Designing a minibinder for an anti-sigma factor antagonist

The target is the anti-sigma factor antagonist from Couchioplanes caeruleus.

Target sequence: MTDTEPWAGPSAPPPPASVTVVGTTDALTIAVAGELDAANRVAVHDALHDAIAARSPRHVVIDLAGLSFCDTAGIRVLAGILRQLTVDGTTCHVRKPQPHVARLLRLIPTDAVVVP

Starting binder sequence: SRYREIIDRVLADPDLRGNLIAAIEIAKEDIETGARFLARSLSGRLDPDAIREIVREEFGEGPPEALRHVDEALA

Predicted starting complex, target first:
């Protein structure tokens, strides 16, 4: 039987997600942009982790204004980072999620505060 | 049956299962957003006919509109 995995529909790979440090003055501000899903979740996790670890900030802002798509795999990456920051005593805020991302954050338990 | 095979495959994969559950919950508030999320989150993982069958079975009274949103998202 012919196996097709992933299925051979849309031929374009998902756009890469990007993780960019955009501010370090009073808080580490990290922008996550593009599309975050299972295909790139490890790379996004590692980039977030490394940016935070390199700076040991007291406060982190994750800016999602450029995140055009996120599924539940992507939200679990974000939620995992947020939970680790809480364990470490680092405050974190999530800013400017698009509507479906905001809905996902409400559906998947996190302790993070979402700021418009 | 065809749908049972589709759903068994989805439920066996935590990522697909999570995305299906999320799509259904979103659709309770906004069927267009739920359908677009389903199509985008499962594309490349299930063939388009399987995604359309989920819409028919799970999205209730708006199948033609929900299917149109799926088709647009898969284009």

All structures and outcomes below are computed by a structural model, so they are plausible predictions that no measurement has checked.

1. What happens if the starting binder takes Ile21 to Asp and Asp49 to Glu, when neither residue steadily touches the target? Result: The predicted effect is positive, and this variant becomes the template, the best design so far and the base for further replacements. Neither new residue makes steady contact, so the contacts leave the gain unexplained.

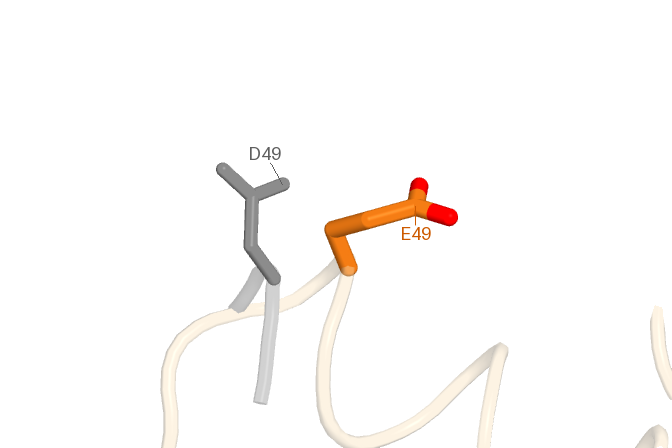
Asp49 to Glu, with the old side chain gray and the new one orange; target residues, blue in close-ups, are too distant to appear here. The close-ups each come from a single predicted structure, whose polar contacts are dashed; the text goes by what most predictions agree on, which may be fewer bonds.

2. Binder Gly18, in helix 2, only grazes target Thr72. What does Gly18 to Ser do? Result: The modelled interface improves, and Ser18 joins the template. It hydrogen-bonds to target Thr72 and Arg76. Those bonds may help, as may simply removing a flexible glycine from a helix.

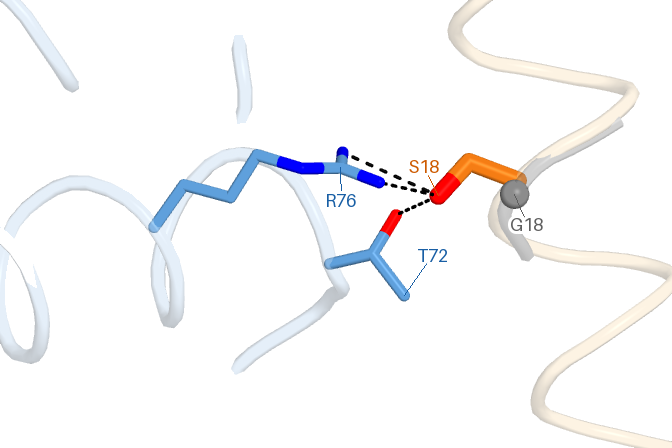
Gly18 to Ser, with target Thr72 and Arg76.

3. What about Ser18 to Arg with Ile26 to Ser, where the serine bonds to target Thr72 and Arg76 and the isoleucine rests against target Arg103? Result: The pair is computed to be strongly unfavorable. The model finds no reliable placement for the binder. Repulsion from target Arg76 and lost packing are both possible causes.

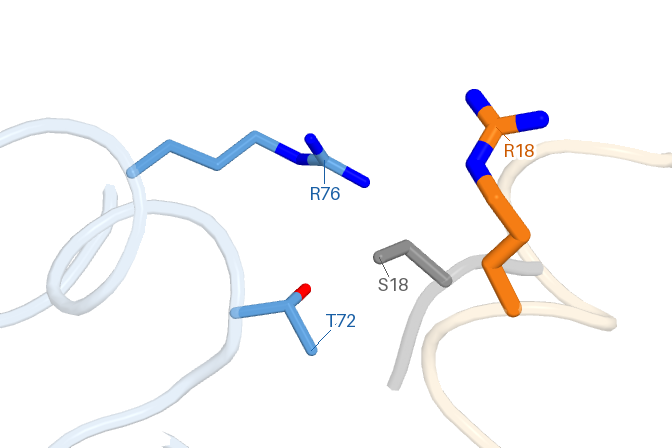
Ser18 to Arg, with target Thr72 and Arg76.

4. Binder Asn19 hydrogen-bonds to target Asp71 and Thr72, while binder Phe37, in helix 3, lies against target Phe69, Asp71, His100 and Leu104. How do Asn19 to Ser and Phe37 to Ser fare together? Result: The modelled interface deteriorates sharply. No dependable binding arrangement emerges, probably because the serines are too short to preserve these contacts, though their effects cannot be separated.

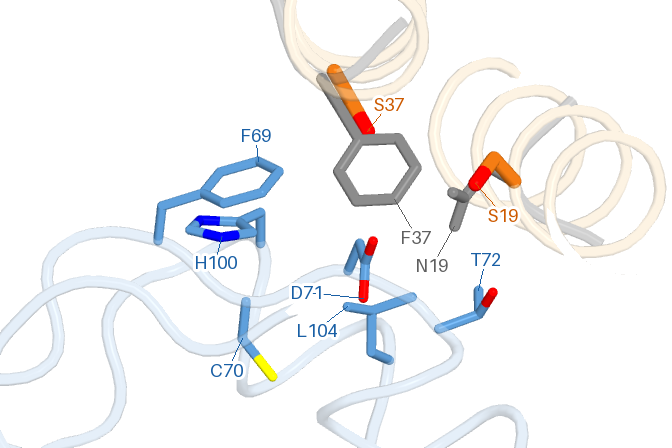
Asn19 to Ser and Phe37 to Ser, laid onto the template's pose, with target Phe69, Asp71, Thr72, His100 and Leu104.

5. What does Phe37 to Leu alone do at the patch around target Phe69 and His100? Result: The predicted effect is neutral, and the template keeps Phe37. Leucine retains target Phe69 and Asp71 but loses His100 and Leu104. New packing may compensate: binder Ile26 meets target Leu104 and Leu107, and binder Asn19 settles against target Thr72.

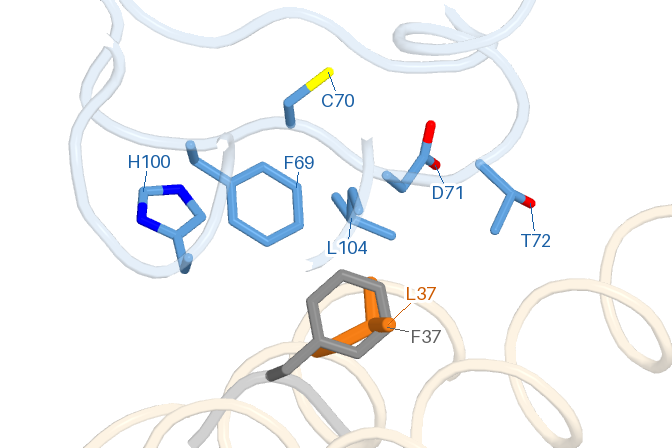
Phe37 to Leu, with target Phe69, Asp71, His100 and Leu104.

6. Binder Glu29, in helix 2, forms salt bridges with target Arg103 and Arg106. What follows from Glu29 to Gln? Result: This replacement is computed to be unfavorable. Glutamine only brushes target Arg103. A long polar side chain without its salt bridges may be a poor fit, although that need not make charge essential here.

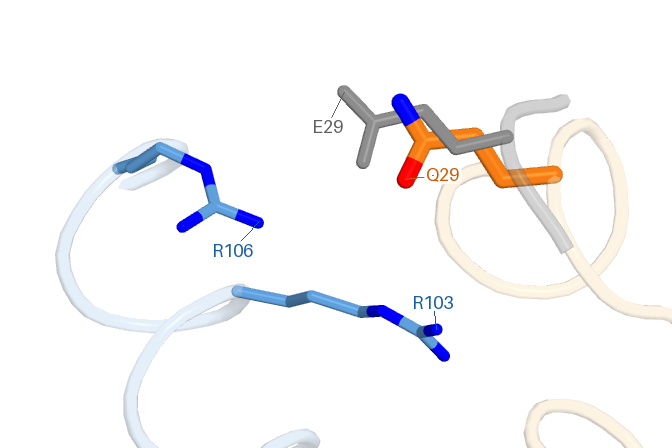
Glu29 to Gln, with target Arg103 and Arg106.

7. Binder Ala22, also in helix 2, lightly touches target Thr72, Leu104 and Leu107. How does Ala22 to Thr compare? Result: The predicted effect is strongly negative. Threonine presses on target Thr72, while binder Glu25, Glu29 and Phe37 lose target Leu107, Arg106 and His100, respectively. The branched side chain probably wedges the surfaces apart.

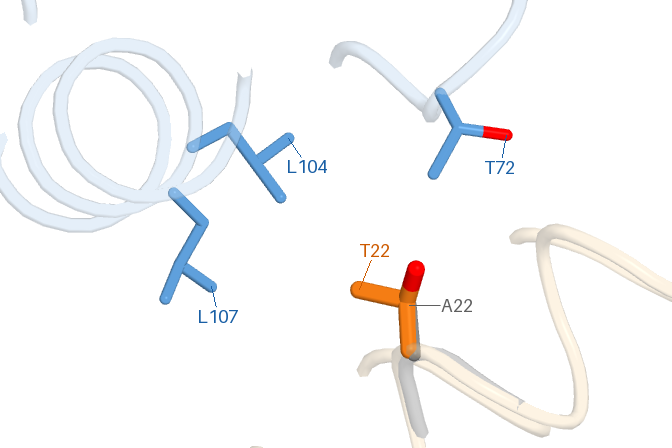
Ala22 to Thr, with the old binder laid onto the new pose, beside target Thr72, Leu104 and Leu107.

8. Binder Glu25 leans on target Leu107, and binder Phe37 on the target's Phe69 patch. What comes of Glu25 to Asp with Phe37 to Tyr? Result: The modelled interface deteriorates greatly. Asp25 gains a salt bridge to target Arg103 and Tyr37 bonds to the backbone of target Thr72, but binder Asn19 loses its hydrogen bond to target Asp71. The new polar contacts may come at the expense of a better one.

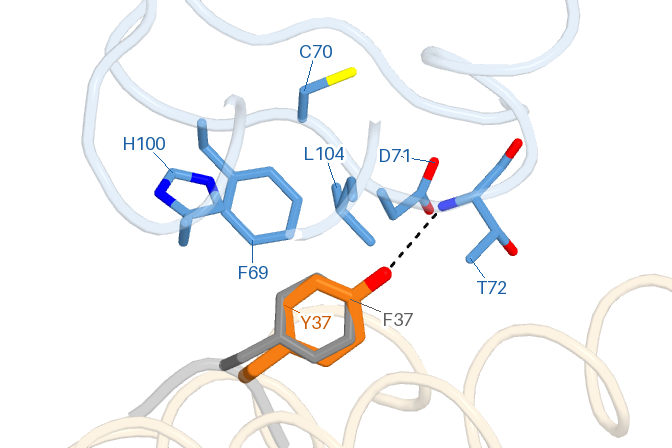
Phe37 to Tyr, with target Phe69, Asp71, Thr72, His100 and Leu104.

9. Binder Ala22 skims target Leu104, which binder Phe37 also contacts. What if Ala22 to Met accompanies Phe37 to Asp? Result: This variant is computed to be highly unfavorable. The binder cannot be placed with confidence. Crowding at position 22 or burying a charge in a largely nonpolar patch could each be responsible.

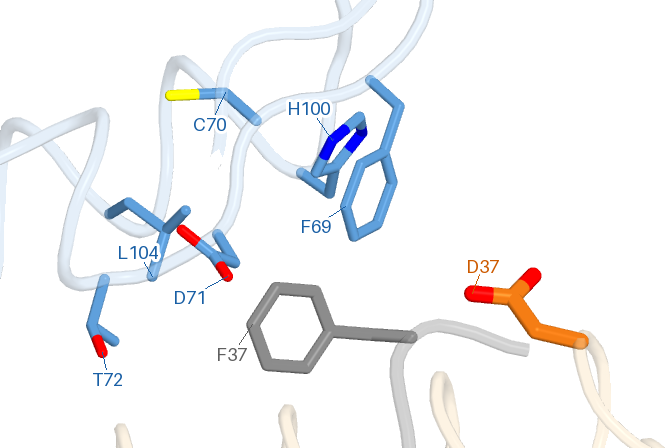
Phe37 to Asp, laid onto the template's pose, with target Phe69, Asp71, His100 and Leu104.

10. Binder Thr33 sits against target His100, and binder Glu29 pairs with target Arg103 and Arg106. How does Glu29 to Gln fare alongside Thr33 to Asn? Result: The predicted effect is negative. Gln29 hydrogen-bonds to target Arg103, but neither binder Asn33 nor Phe37 holds target His100. Since Gln29 is unfavorable alone, the share due to Asn33 is unclear.

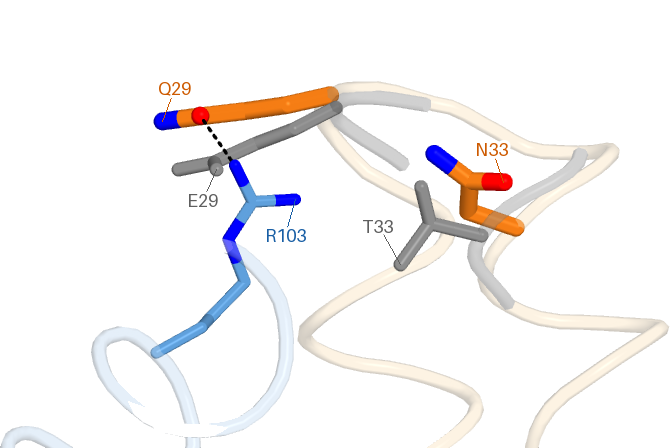
Glu29 to Gln and Thr33 to Asn, with the old binder laid onto the new pose, beside target Arg103.

11. What do Ser18 to Leu and Phe37 to Thr do, one replacing a partner of target Thr72 and Arg76, the other the ring against target Phe69? Result: The modelled interface deteriorates severely. The binder's position becomes uncertain. Threonine may be too small for the ring's patch, though Leu18 may also contribute.

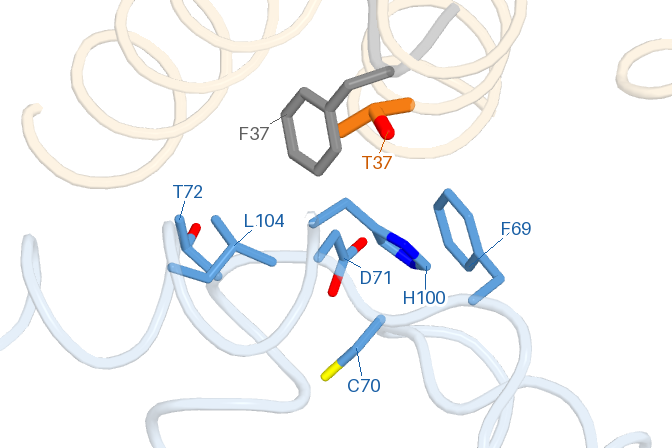
Phe37 to Thr, with target Phe69, Asp71, His100 and Leu104.

12. Binder Asn19 reaches target Asp71 and Thr72, and binder Glu29 reaches target Arg103 and Arg106. What if both are shortened, Asn19 to Ser and Glu29 to Asp? Result: The predicted effect is large and negative. No convincing complex forms in the model, which suggests that keeping polarity and charge is insufficient when reach changes.

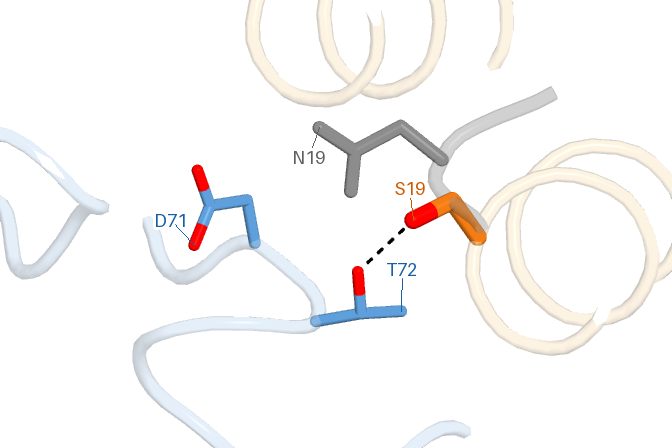
Asn19 to Ser, with target Asp71 and Thr72.

13. How does Ser18 to Pro fare, at the site that bonds to target Thr72 and Arg76? Result: It is computed to be unfavorable. Proline rests on target Thr72 without either hydrogen bond. Its ring also restricts the backbone and may strain helix 2.

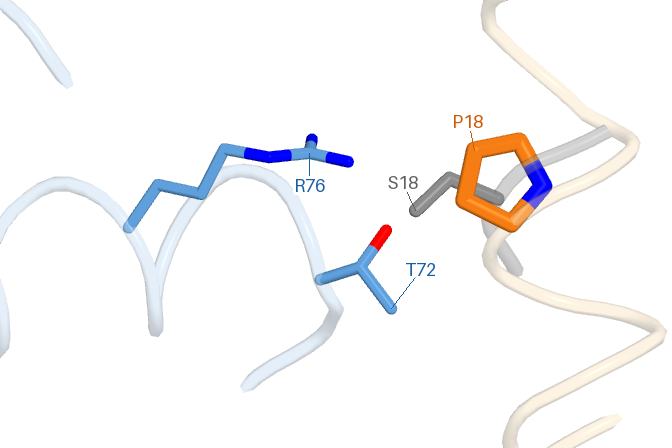
Ser18 to Pro, with target Thr72 and Arg76.

14. And Ser18 to Asn, facing the same target residues? Result: The modelled interface is about as good as before, so Ser18 stays. Asparagine also lies against target Thr72 without serine's hydrogen bonds. Those bonds therefore seem dispensable, and proline's cost more likely reflects its ring.

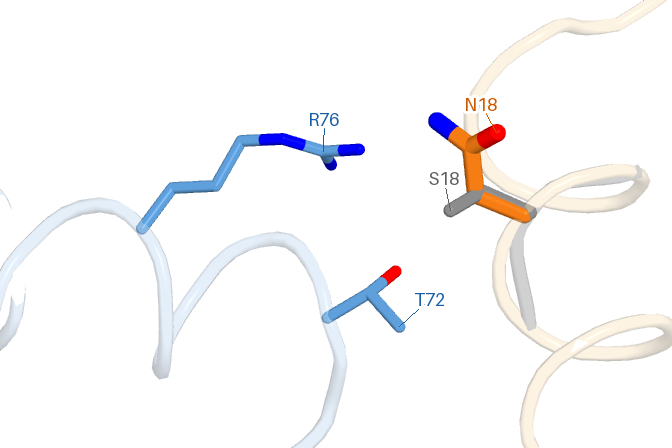
Ser18 to Asn, with the old binder laid onto the new pose, beside target Thr72 and Arg76.

15. Binder Ala22 grazes target Thr72, Leu104 and Leu107, while binder Glu29 bridges to target Arg103 and Arg106. What about Ala22 to Gly with Glu29 to Val? Result: The combination is computed to be very unfavorable. The binder shifts, leaving Gly22 in faint contact with target Leu104 and Val29 with target Arg103. Both new residues favor helices less, which may unsettle helix 2.

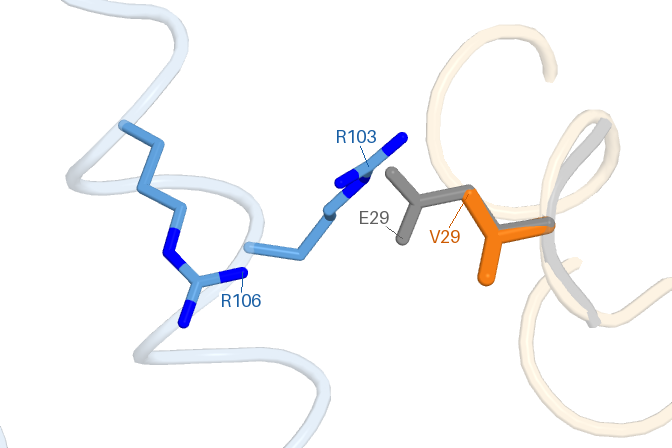
Glu29 to Val, with target Arg103 and Arg106.

16. Binder Arg40, in helix 3, forms a salt bridge with target Glu35 and lies along target Phe69. What does Arg40 to Met do? Result: The modelled interface deteriorates. Methionine keeps the packing but cannot form the salt bridge, so the positive charge probably matters.

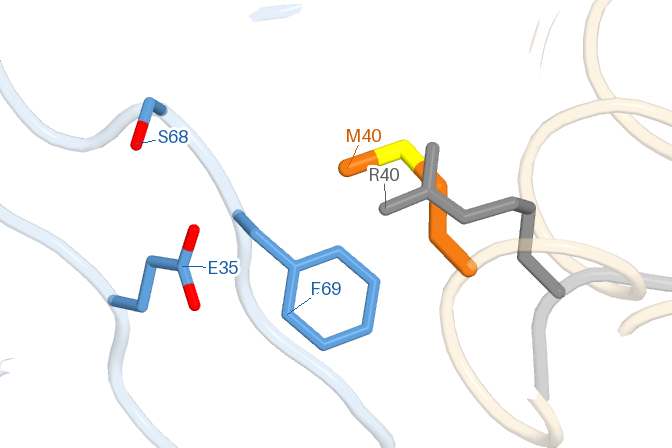
Arg40 to Met, with target Glu35, Ser68 and Phe69.

17. What happens with Glu29 to Trp and Thr33 to Ser, where the glutamate meets target Arg103 and Arg106 and the threonine meets target His100? Result: The predicted effect is strongly negative. Trp29 lies against target Arg103 with no salt bridges, and Ser33 leaves target His100, just brushing target Arg103. Added bulk or lost packing may be at fault.

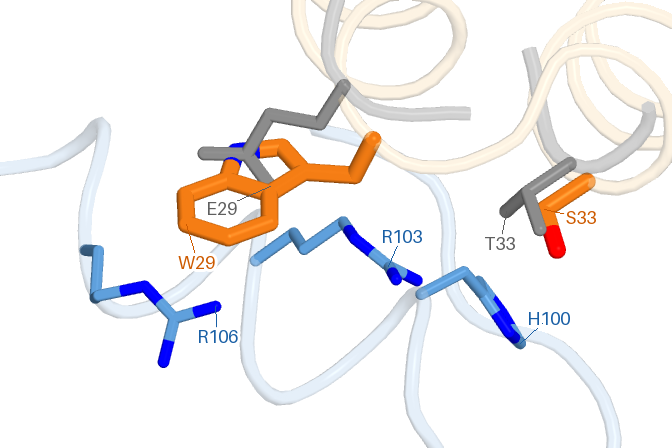
Glu29 to Trp and Thr33 to Ser, with target His100, Arg103 and Arg106.

18. Binder Glu29 pairs with those same target arginines, while binder Val55, in helix 4, has no steady target contact. How do Glu29 to Ala and Val55 to Ala fare? Result: The pair is computed to be favorable, and both enter the template. Ala29 hardly reaches target Arg103 and Ala55 makes no steady contact, but binder Ile26 now meets target Leu104. That packing and alanine's preference for helices may outweigh the lost salt bridges, though neither replacement can be credited alone.

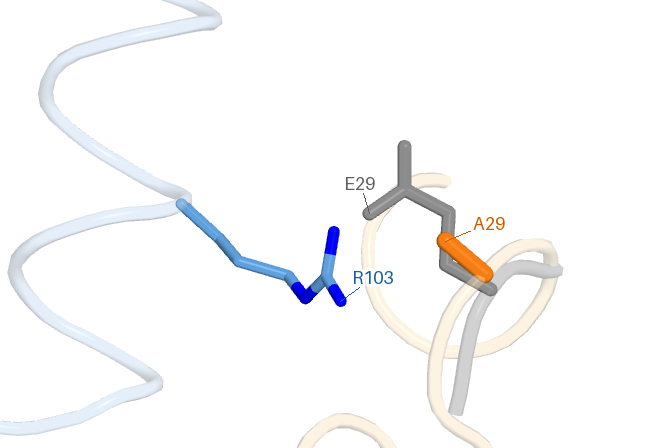
Glu29 to Ala, with the old binder laid onto the new pose, beside target Arg103.

19. Binder Ser18 bonds to target Thr72 and Arg76, and binder Ala22 skims target Thr72, Leu104 and Leu107. What follows from Ser18 to Leu with Ala22 to Gly? Result: The modelled interface deteriorates sharply. The binder shifts, with Leu18 against target Thr72. Binder Asp15 gains a salt bridge to target Arg76, but binder Asn19 and Glu25 lose target Asp71 and Leu107, respectively. Either replacement could have unseated helix 2.

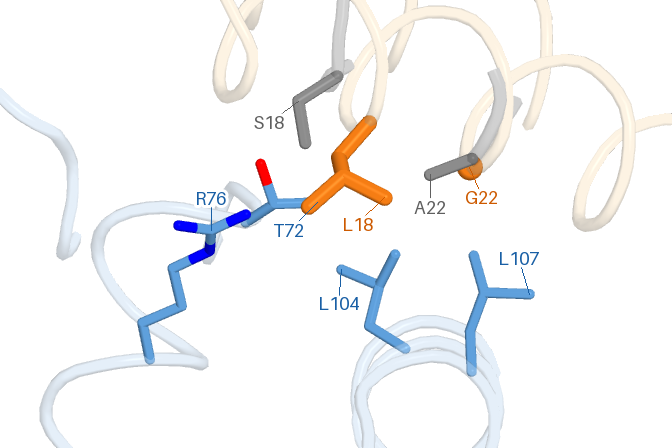
Ser18 to Leu and Ala22 to Gly, with target Thr72, Arg76, Leu104 and Leu107.

The best design is variant 18, which carries Ile21 to Asp, Asp49 to Glu, Gly18 to Ser, Glu29 to Ala and Val55 to Ala. It is predicted to be far better than the start, and its interface is modelled with confidence.

Final binder sequence: SRYREIIDRVLADPDLRSNLDAAIEIAKADIETGARFLARSLSGRLDPEAIREIAREEFGEGPPEALRHVDEALA

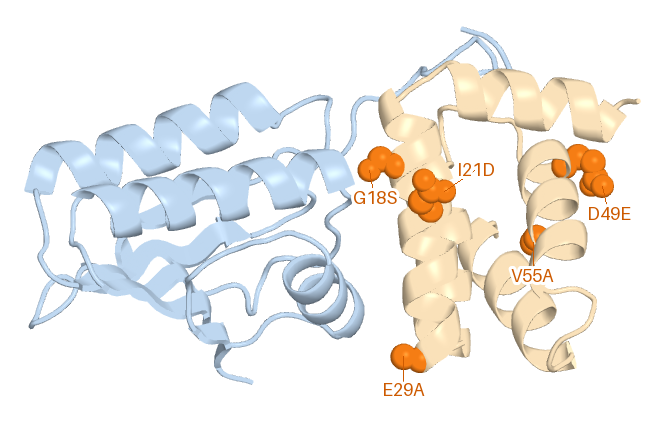
The final complex, with the target pale blue, the binder pale orange and side chains that differ from the start as orange spheres.

What, then, does this target want? The predictions favor an interface carried by binder helices 2 and 3. On helix 2, they favor a small polar residue at 18, either Ser or Asn, and Asn19 hydrogen-bonded to target Asp71 and Thr72. Alanine suits the apparently tight space at 22, while binder Glu25 and Ile26 cover target Arg103, Leu104 and Leu107. Position 29 accepts a salt-bridging Glu, but Ala does better when accompanied by Ala55. On helix 3, they favor Thr33 against target His100, hydrophobic Phe or Leu at 37 against target Phe69, and positive Arg40 beside target Glu35.

The predictions argue against Pro18, Thr22, Gln29 and Met40 in the binder, each unfavorable alone. Ser19, Gly or Met at 22, Val or Trp at 29, and polar residues at 37 also look worth avoiding, though the evidence against them comes only from paired replacements.